Side-chain changes in a nanobody directed at a DUF2487 protein

The target is a DUF2487 domain-containing protein from Bacillaceae, and the sequence used may represent one domain of it.

Target sequence: MKWTSKDISQYVQAKEYIDTVIIPLMPISFGDNIKTIASHGEYINILSYELERQFKGRVILLPPFSYIESDQAENKVAQLNNLSLHIKENNIKHVFLMTSDSSWSQKEQHLEGKLIWLPAIPLEDMEDKYKQKIIQDQMNQLLPMFIQKWQD

Starting nanobody: QVQLQESGGGLEQPGGSLRLSCATSGVDFDDYAIGWYRQAPGKQRELVATFVTAISIKYADFVEGRFTISRDNAKNTVYLQMNGLRPEDTAVYYCHALKFDDDSGRVYHYWGQGTQVTVSS

Folding the sequences together gives this model.
């Protein structure tokens, strides 16, 4: 399910099945690193869409959580936790936080969601067949992690 | 046309085992969530175990590792292996299929007739 009226109508009709929310963490920077930061966000967004496709019927993919990349970690953690706690208080058992930004890993113990960190792979200059192979290889690693967390 | 037929219910002692079967027709296991619900007398129907996606299984918390869902795609059959049975597992067990229809945005539920499981106290 994505955050749309049609998909949320399906969620309301099948709440017992859809117990997981995925939040892509989207860094924003208008500084000298803007191209690198945008590339990292795009990678996470692409992987999050494929995860939703593979786990359709169990997950809601939220719109990305946008944050200032250079902001203080305490500010980013507090805002993300407020969202994550709201979700958990409404019968969602699992909240996954998707990022390639290592600054979140340093604060993982303070997060109310389960952090999934992946090193970024710049996809923008690749041919589509190579992009698809990279995405599939990442799914082969990510899908078992989700399945294991659901069994916990 | 979706058809679901349960079998394998019966009377068992506490700690015993049963295997339920659901013969399906008109169910594509790649497009449907398929699994088991139960209803005890005077209670609402509750999820027991289901394939949510082709690769994802969900169990209710009360299962506590005692039940295992499986399927045989060649036979179009879904199974529930029930071990460590308790008196509170006494219920009618239903095979259930659920389809998310992307075109309409609707969810369709399909039910079998049920099979009785009784665990003596």
């Amino acid at each position: 399910m994505k955050w749309t009226s049609k998909d949320i109508s399906q969620y309301v009709q099948a709440k017992e099945y859809i117990d997981t929310v995925i939040i892509p963490l989207m860094p924003i920077s208008f500084g000298d690193n803007i191209k690198t930061i945008a590339s990292h966000g795009e990678y996470i967004n692409i992987l999050s869409y494929e995860l939703e496709r593979q786990f359709k019927g169990r997950v809601i993919l939220l719109p990305p959580f946008s944050y200032i990349e250079s902001d203080q970690a305490e500010n980013k953690v507090a805002q993300l936790n407020n969202l994550s706690l709201h979700i958990k208080e409404n019968n969602i058992k699992h909240v996954f936080l998707m990022t390639s930004d290592s600054s979140w890993s340093q604060k993982e113990q303070h997060l109310e969601g389960k952090l999934i960190w992946l090193p970024a792979i710049p996809l923008e200059d690749m041919e589509d067949k190579y992009k698809q192979k990279i995405i599939q290889d990442q799914m082969n690693q990510l899908l078992p992690m989700f399945i294991q967390k659901w069994q916990d | 046309q979706v058809q679901l037929q349960e079998s394998g219910g019966g009377l068992e002692q506490p700690g015993g085992s049963l295997r339920l079967s659901c013969a399906t027709s008109g169910v594509d296991f790649d497009d449907y969530a398929i699994g088991w619900y139960r209803q005890a007398p005077g209670k609402q129907r509750e999820l027991v175990a289901t394939f949510v996606t082709a690769i994802s299984i969900k169990y209710a918390d009360f299962v506590e590792g005692r039940f295992t869902i499986s399927r045989d795609n060649a036979k179009n059959t879904v199974y529930l292996q029930m071990n460590g049975l308790r008196p509170e597992d006494t219920a009618v067990y239903y095979c259930h299929a659920l389809k998310f229809d992307d075109d309409s945005g609707r969810v369709y539920h399909y039910w079998g007739q049920g099979t009785q499981v009784t665990v003596s106290s």

The site comprises a helical stretch of the target from Lys6 to Tyr17, neighbouring loop residues including Met1, Ile18 and Asp19, the segment from Gln54 to Arg58, and the helical Ile147 and Trp150. Numbering is sequential along each chain and follows no antibody scheme. All structures and binding outcomes here are computed, not measured. Each mutant is made from, and compared with, the best design so far, termed the incumbent.

1. After I55R in CDR2 and F100Y in CDR3, the predicted affinity for the target is far lower. In the starting binder, Ile55 rests against the target's Phe55 and Leu143, and Phe100 lies among its Met1, Gln10, Ala14, Ile18 and Gly57. The mutant cannot be placed reliably, so its contacts are unknown. A charge on a hydrophobic patch is a plausible cause, but this pair alone cannot separate the changes.

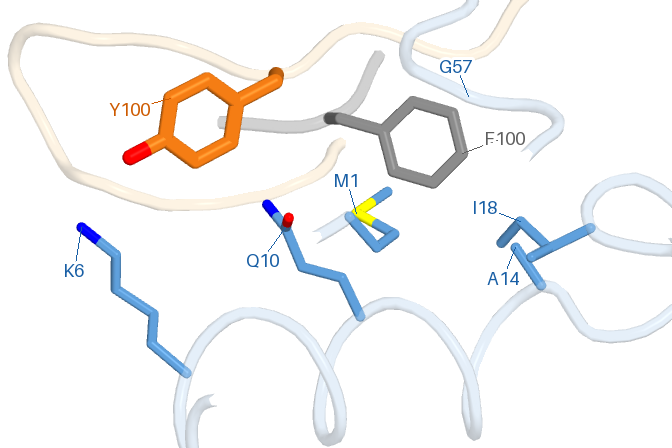
F100Y, overlaid on the earlier pose near target Met1, Ala14 and Gly57, with the old side chain gray, the new one orange and target residues blue. Throughout, dashed lines are the polar contacts of just the one model drawn; the discussion ignores those that don't recur across predictions.

2. Consider F100Y alone, which is predicted to improve binding. Tyrosine keeps the packing of the phenylalanine ring and adds a hydrogen bond to the backbone of target Gly57, presumably through its hydroxyl. This points to I55R as the source of the earlier loss. The mutant becomes the incumbent.

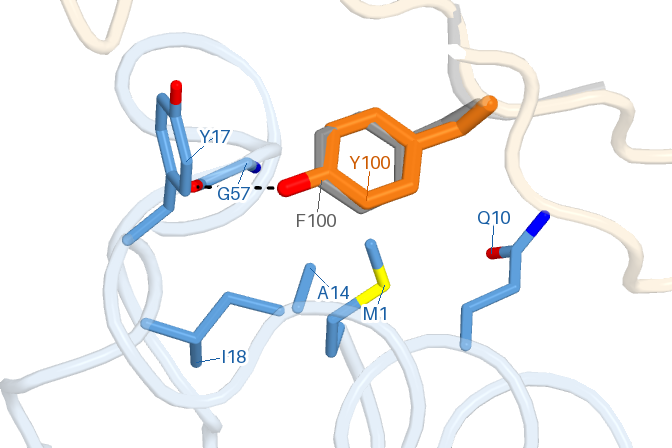
F100Y among target Met1, Gln10, Ala14, Ile18 and Gly57.

3. The paired CDR3 changes R106E and H109R boost predicted affinity. Binder position 106 only grazes target Gln10 and Gln13, whichever charge it carries. His109 likewise skims Gln13, whereas the longer, cationic Arg109 bonds to that residue's backbone and forms a salt bridge with target Glu16. Framework Tyr37 loses its packing on target Tyr17. The contacts suggest that arginine matters more, though the pair does not establish it. Both changes are carried forward.

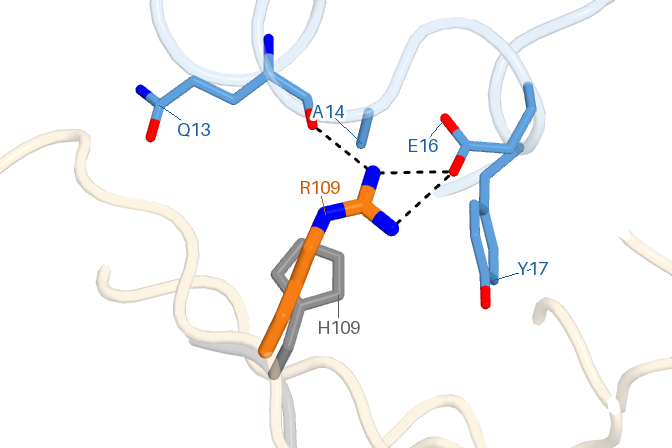
H109R beside target Gln13, Glu16 and Tyr17.

4. If V107Y is engineered into CDR3, the target is expected to find the binder a much looser partner. Tyrosine retains valine's packing on target Gln10 and Gln13 and the main-chain bond to Gln13, and also reaches Ala14. However, binder Tyr100 loses Met1, Ala14 and its bond to Gly57, touching target Lys56 instead. The new ring apparently displaces the existing one, and the incumbent stands.

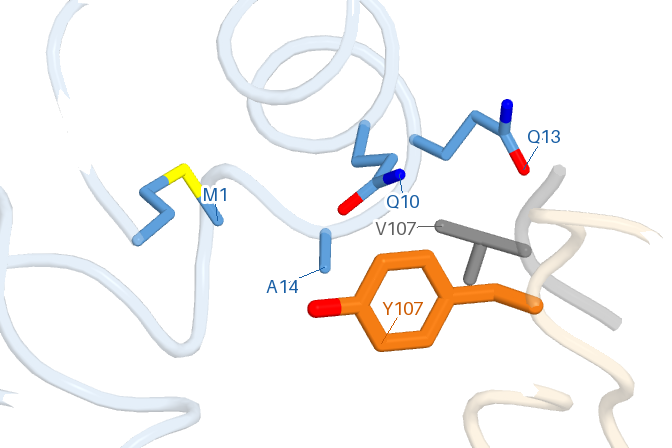
V107Y with target Gln10, Gln13 and Ala14.

5. Once L98F is introduced in CDR3, the modelled interaction weakens sharply. Leu98 packs against target Tyr17, and phenylalanine extends this contact to Ala14. Binder Tyr100 in turn loses both Ala14 and Gly57, including the hydrogen bond. Here too, added bulk near Ala14 seems to crowd Tyr100, and leucine is retained.

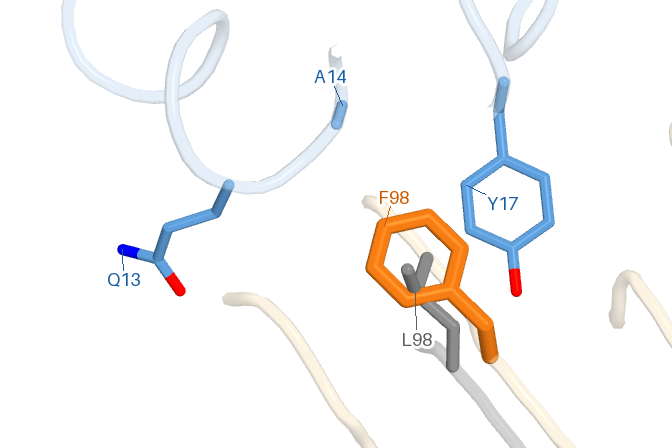
L98F next to target Ala14 and Tyr17.

6. After T53N in CDR2 and G105S in CDR3, the computed affinity is higher. Binder position 53 exchanges threonine's packing on target Phe55 for a hydrogen bond from asparagine to the backbone of target Lys56. Ser105 keeps glycine's main-chain bond to target Gln13 and adds contact with Lys6. Nearby, the backbones of binder Ser104 and Glu106 gain bonds to Gln10, while that of Asp103 releases Lys6. Either change could be responsible, and both enter the incumbent.

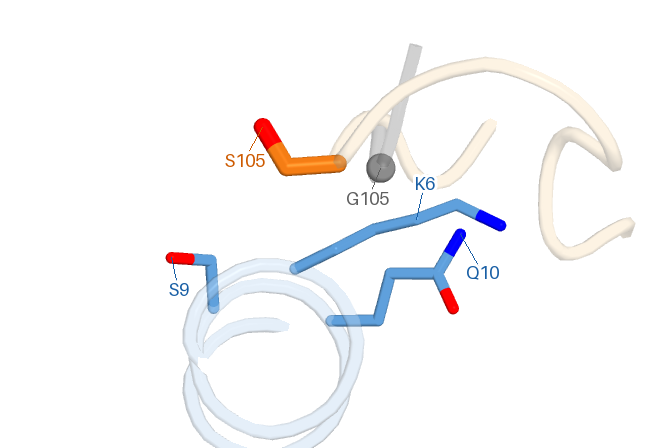
G105S near target Lys6, Ser9 and Gln10.

7. Consider the reversion R109H, which is expected to worsen binding. Histidine, shorter and largely uncharged, makes only marginal contact with target Gln13, forfeiting both the bond to its backbone and the salt bridge with Glu16. Because binder Glu106 remains in place, this mutant isolates a benefit of Arg109, which stays.

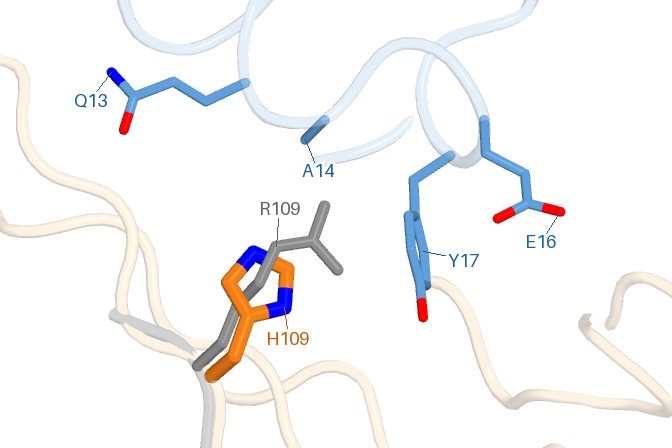
R109H beside target Gln13 and Glu16.

8. The changes V52I in CDR2 and S105T in CDR3 leave predicted affinity about the same. Each adds one carbon: Ile52 reaches target Gly57 as well as Tyr17 and Arg58, and Thr105 reaches Ser9 while keeping serine's contacts. Framework Asp61 also pairs with target Lys93. Modest enlargement appears tolerated here, but the extra contacts bring no net advantage and neither change is adopted.

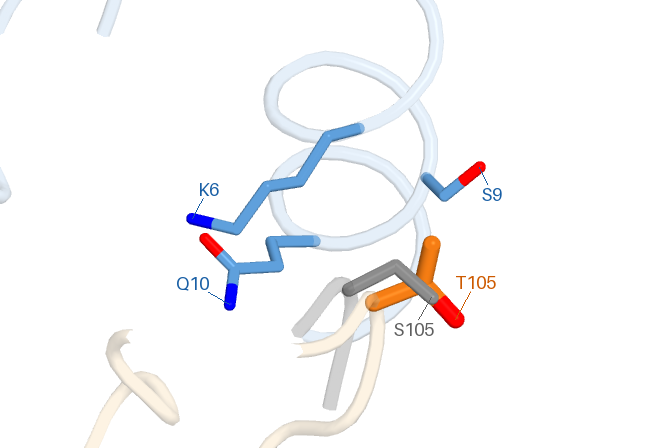
S105T with target Lys6, Ser9 and Gln10.

9. If S56R in CDR2 and D101N in CDR3 are engineered in, the binder is predicted to be a far looser partner. Asn101 preserves aspartate's main-chain bond to target Gln10, although the charge is gone. Arg56 touches target Trp150, as serine does, and adds a salt bridge with Asp19. Around it the contacts shift: binder Val52 leaves target Tyr17, Asn53 loses its bond to Lys56, and the backbone bond to target Arg58 passes from Ile57 to Asp31 and Val52. A displaced CDR2 may outweigh the new ion pair, but neither change is isolated. Both are discarded.

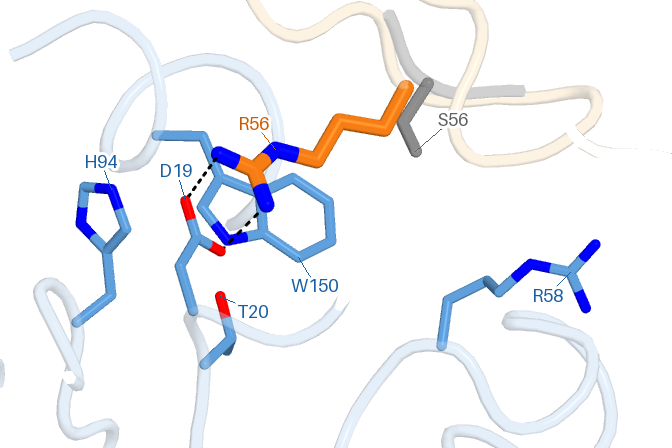
S56R near target Asp19, Arg58 and Trp150.

10. Once S56W is introduced, the computed interaction weakens. Serine touches only target Trp150, whereas the indole also covers Phe55, Arg58 and Ile147. Yet binder Ile55 loses target Phe55, Ile57 loses its backbone bond to Arg58, and binder Lys58 loses its salt bridge with Asp19. As with arginine, a large residue here seems to unseat its neighbours, so serine remains.

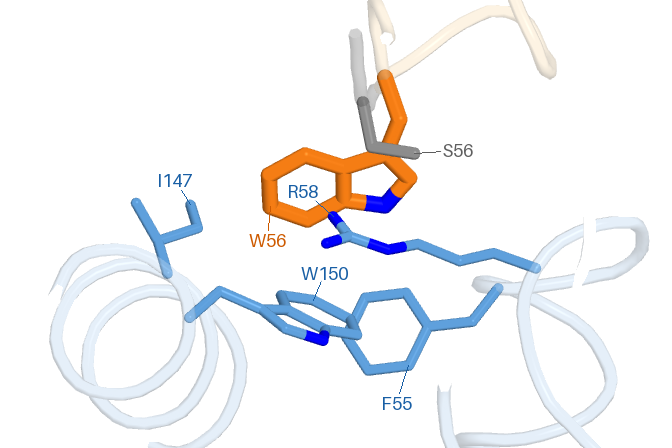
S56W against target Phe55, Arg58, Ile147 and Trp150.

11. After D102Y in CDR3, the predicted affinity is lower. Asp102 bonds through its backbone to target Lys6, while tyrosine instead packs on Gln10 and Lys56. Binder Tyr100 loses its bond to Gly57, Ser104 its bond to Gln10, and Ser105 its contact with Lys6. A small acidic residue probably suits the loop's shape and these nearby lysines better, and it is kept.

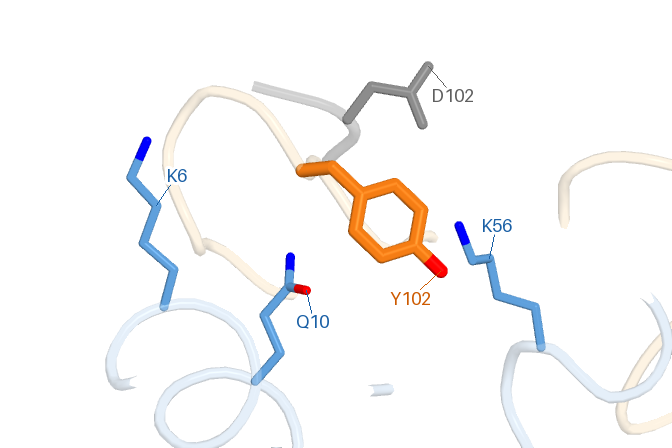
D102Y among target Lys6, Gln10 and Lys56.

12. Consider I57V in CDR2 with Y100E in CDR3, a pair expected to worsen binding greatly. Binder Ile57 holds target Arg58 through its backbone, which valine could in principle also do. Glutamate, by contrast, replaces the ring packed against target Met1, Ala14 and Ile18 with a charge. It is the likelier cause, but the changes are not separated and no dependable pose is obtained. The incumbent is unchanged.

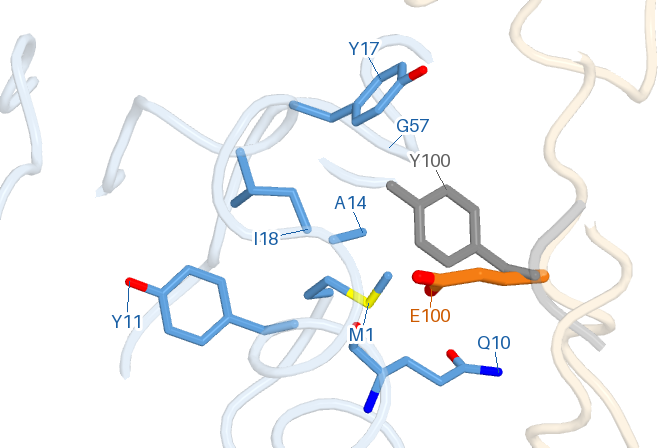
Y100E, overlaid on the earlier pose among target Met1, Ala14, Ile18 and Gly57.

13. The changes A33I in CDR1 and S104D in CDR3 compromise predicted affinity. Their own contacts do not explain this: binder position 33 still packs on target Tyr17, and 104 keeps its main-chain bond to Gln10. Elsewhere, binder Val52 loses Tyr17, and Tyr100 loses Ile18 and the bond to Gly57. Crowding by isoleucine is possible, though an effect of aspartate cannot be excluded. Neither is retained.

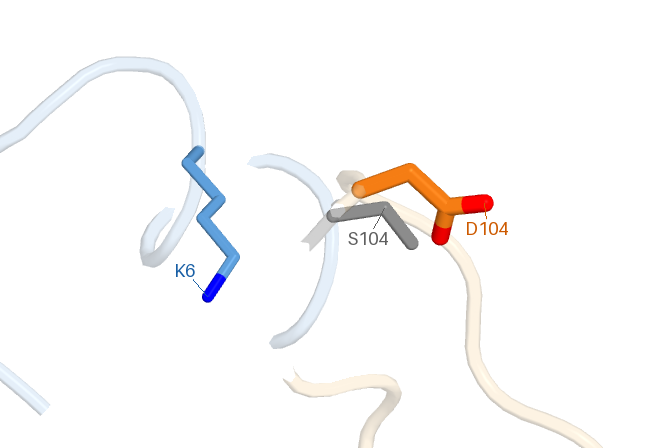
S104D near target Lys6.

14. If the CDR3 reversions Y100F and S105G are made together, the model expects a looser partner. Phe100 preserves the ring's packing but cannot bond to target Gly57. Gly105 keeps its bond to Gln13 but loses Lys6, and the backbones of binder Ser104 and Glu106 release Gln10 as Asp103 regains Lys6. The result agrees with the benefit of tyrosine in mutant 2 but leaves serine's share unresolved. The incumbent keeps both residues.

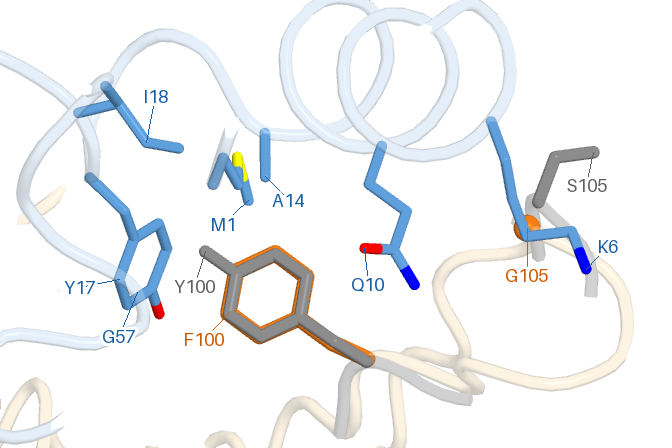
Y100F and S105G with target Lys6, Gln10, Ala14 and Gly57.

15. Once S56W in CDR2 and D103Y in CDR3 are introduced, the modelled interaction weakens. Binder position 103 scarcely meets target Lys6 as either residue. Trp56 spreads from target Trp150 onto Phe55 and Ile147, again at the cost of the binder's Ile57 bond to Arg58 and Lys58 bridge to Asp19, and Tyr100 also loses Ile18. The resemblance to mutant 10 suggests that tryptophan suffices to explain the loss. Neither change is kept.

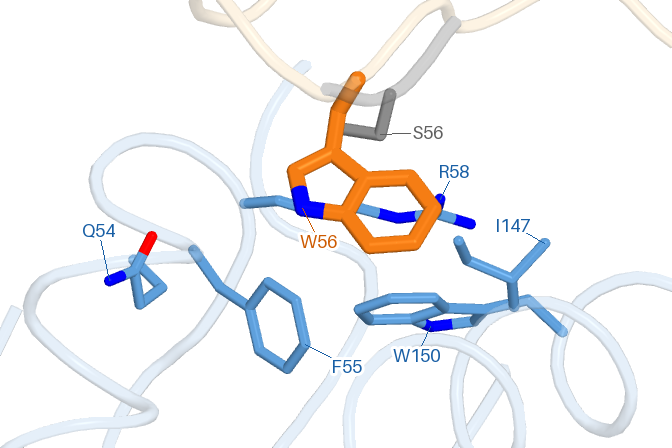
S56W beside target Phe55, Ile147 and Trp150.

The best design overall is mutant 6, carrying T53N, F100Y, G105S, R106E and H109R. Its interface is modelled with confidence, and it is predicted to bind far better than the starting nanobody.

Final sequence: QVQLQESGGGLEQPGGSLRLSCATSGVDFDDYAIGWYRQAPGKQRELVATFVNAISIKYADFVEGRFTISRDNAKNTVYLQMNGLRPEDTAVYYCHALKYDDDSSEVYRYWGQGTQVTVSS

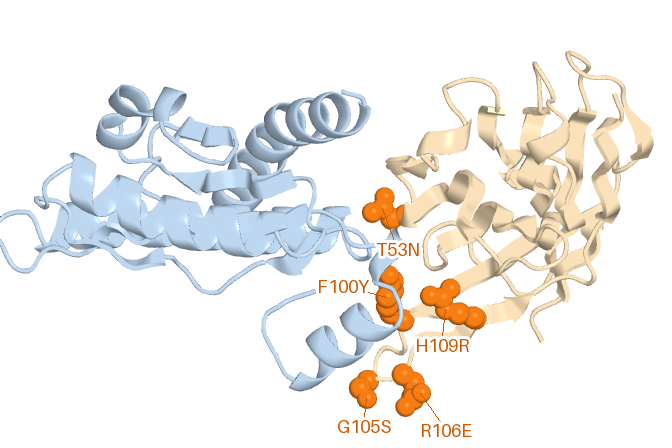
The final complex, with the target pale blue, the binder pale orange and side chains that differ from the start as orange spheres.

For this target, the predictions favour tyrosine at binder position 100, packing among target Met1, Gln10, Ala14 and Ile18 and bonding to Gly57, and arginine at 109 to engage Gln13 and Glu16. Target Tyr17 is enclosed by binder Ala33, Thr50, Val52 and Leu98, with hydrogen bonds from Tyr37 and His96. The CDR3 backbone holds target Lys6, Gln10 and Gln13, with compact Asp102 and Val107 preferred to tyrosine. Asn53 and Ser105 are favoured as a pair. In CDR2, the preferred arrangement keeps a hydrophobic residue at 55, a small one at 56, the Ile57 backbone on target Arg58 and Lys58 paired with target Asp19.

The predictions argue against aromatic rings at binder positions 98, 102 and 107, bulk at 56 and, less directly, charge at 55 or 100. A larger side chain often gains contacts of its own here, but is disfavoured when it disturbs Tyr100 or the bonds that hold CDR2.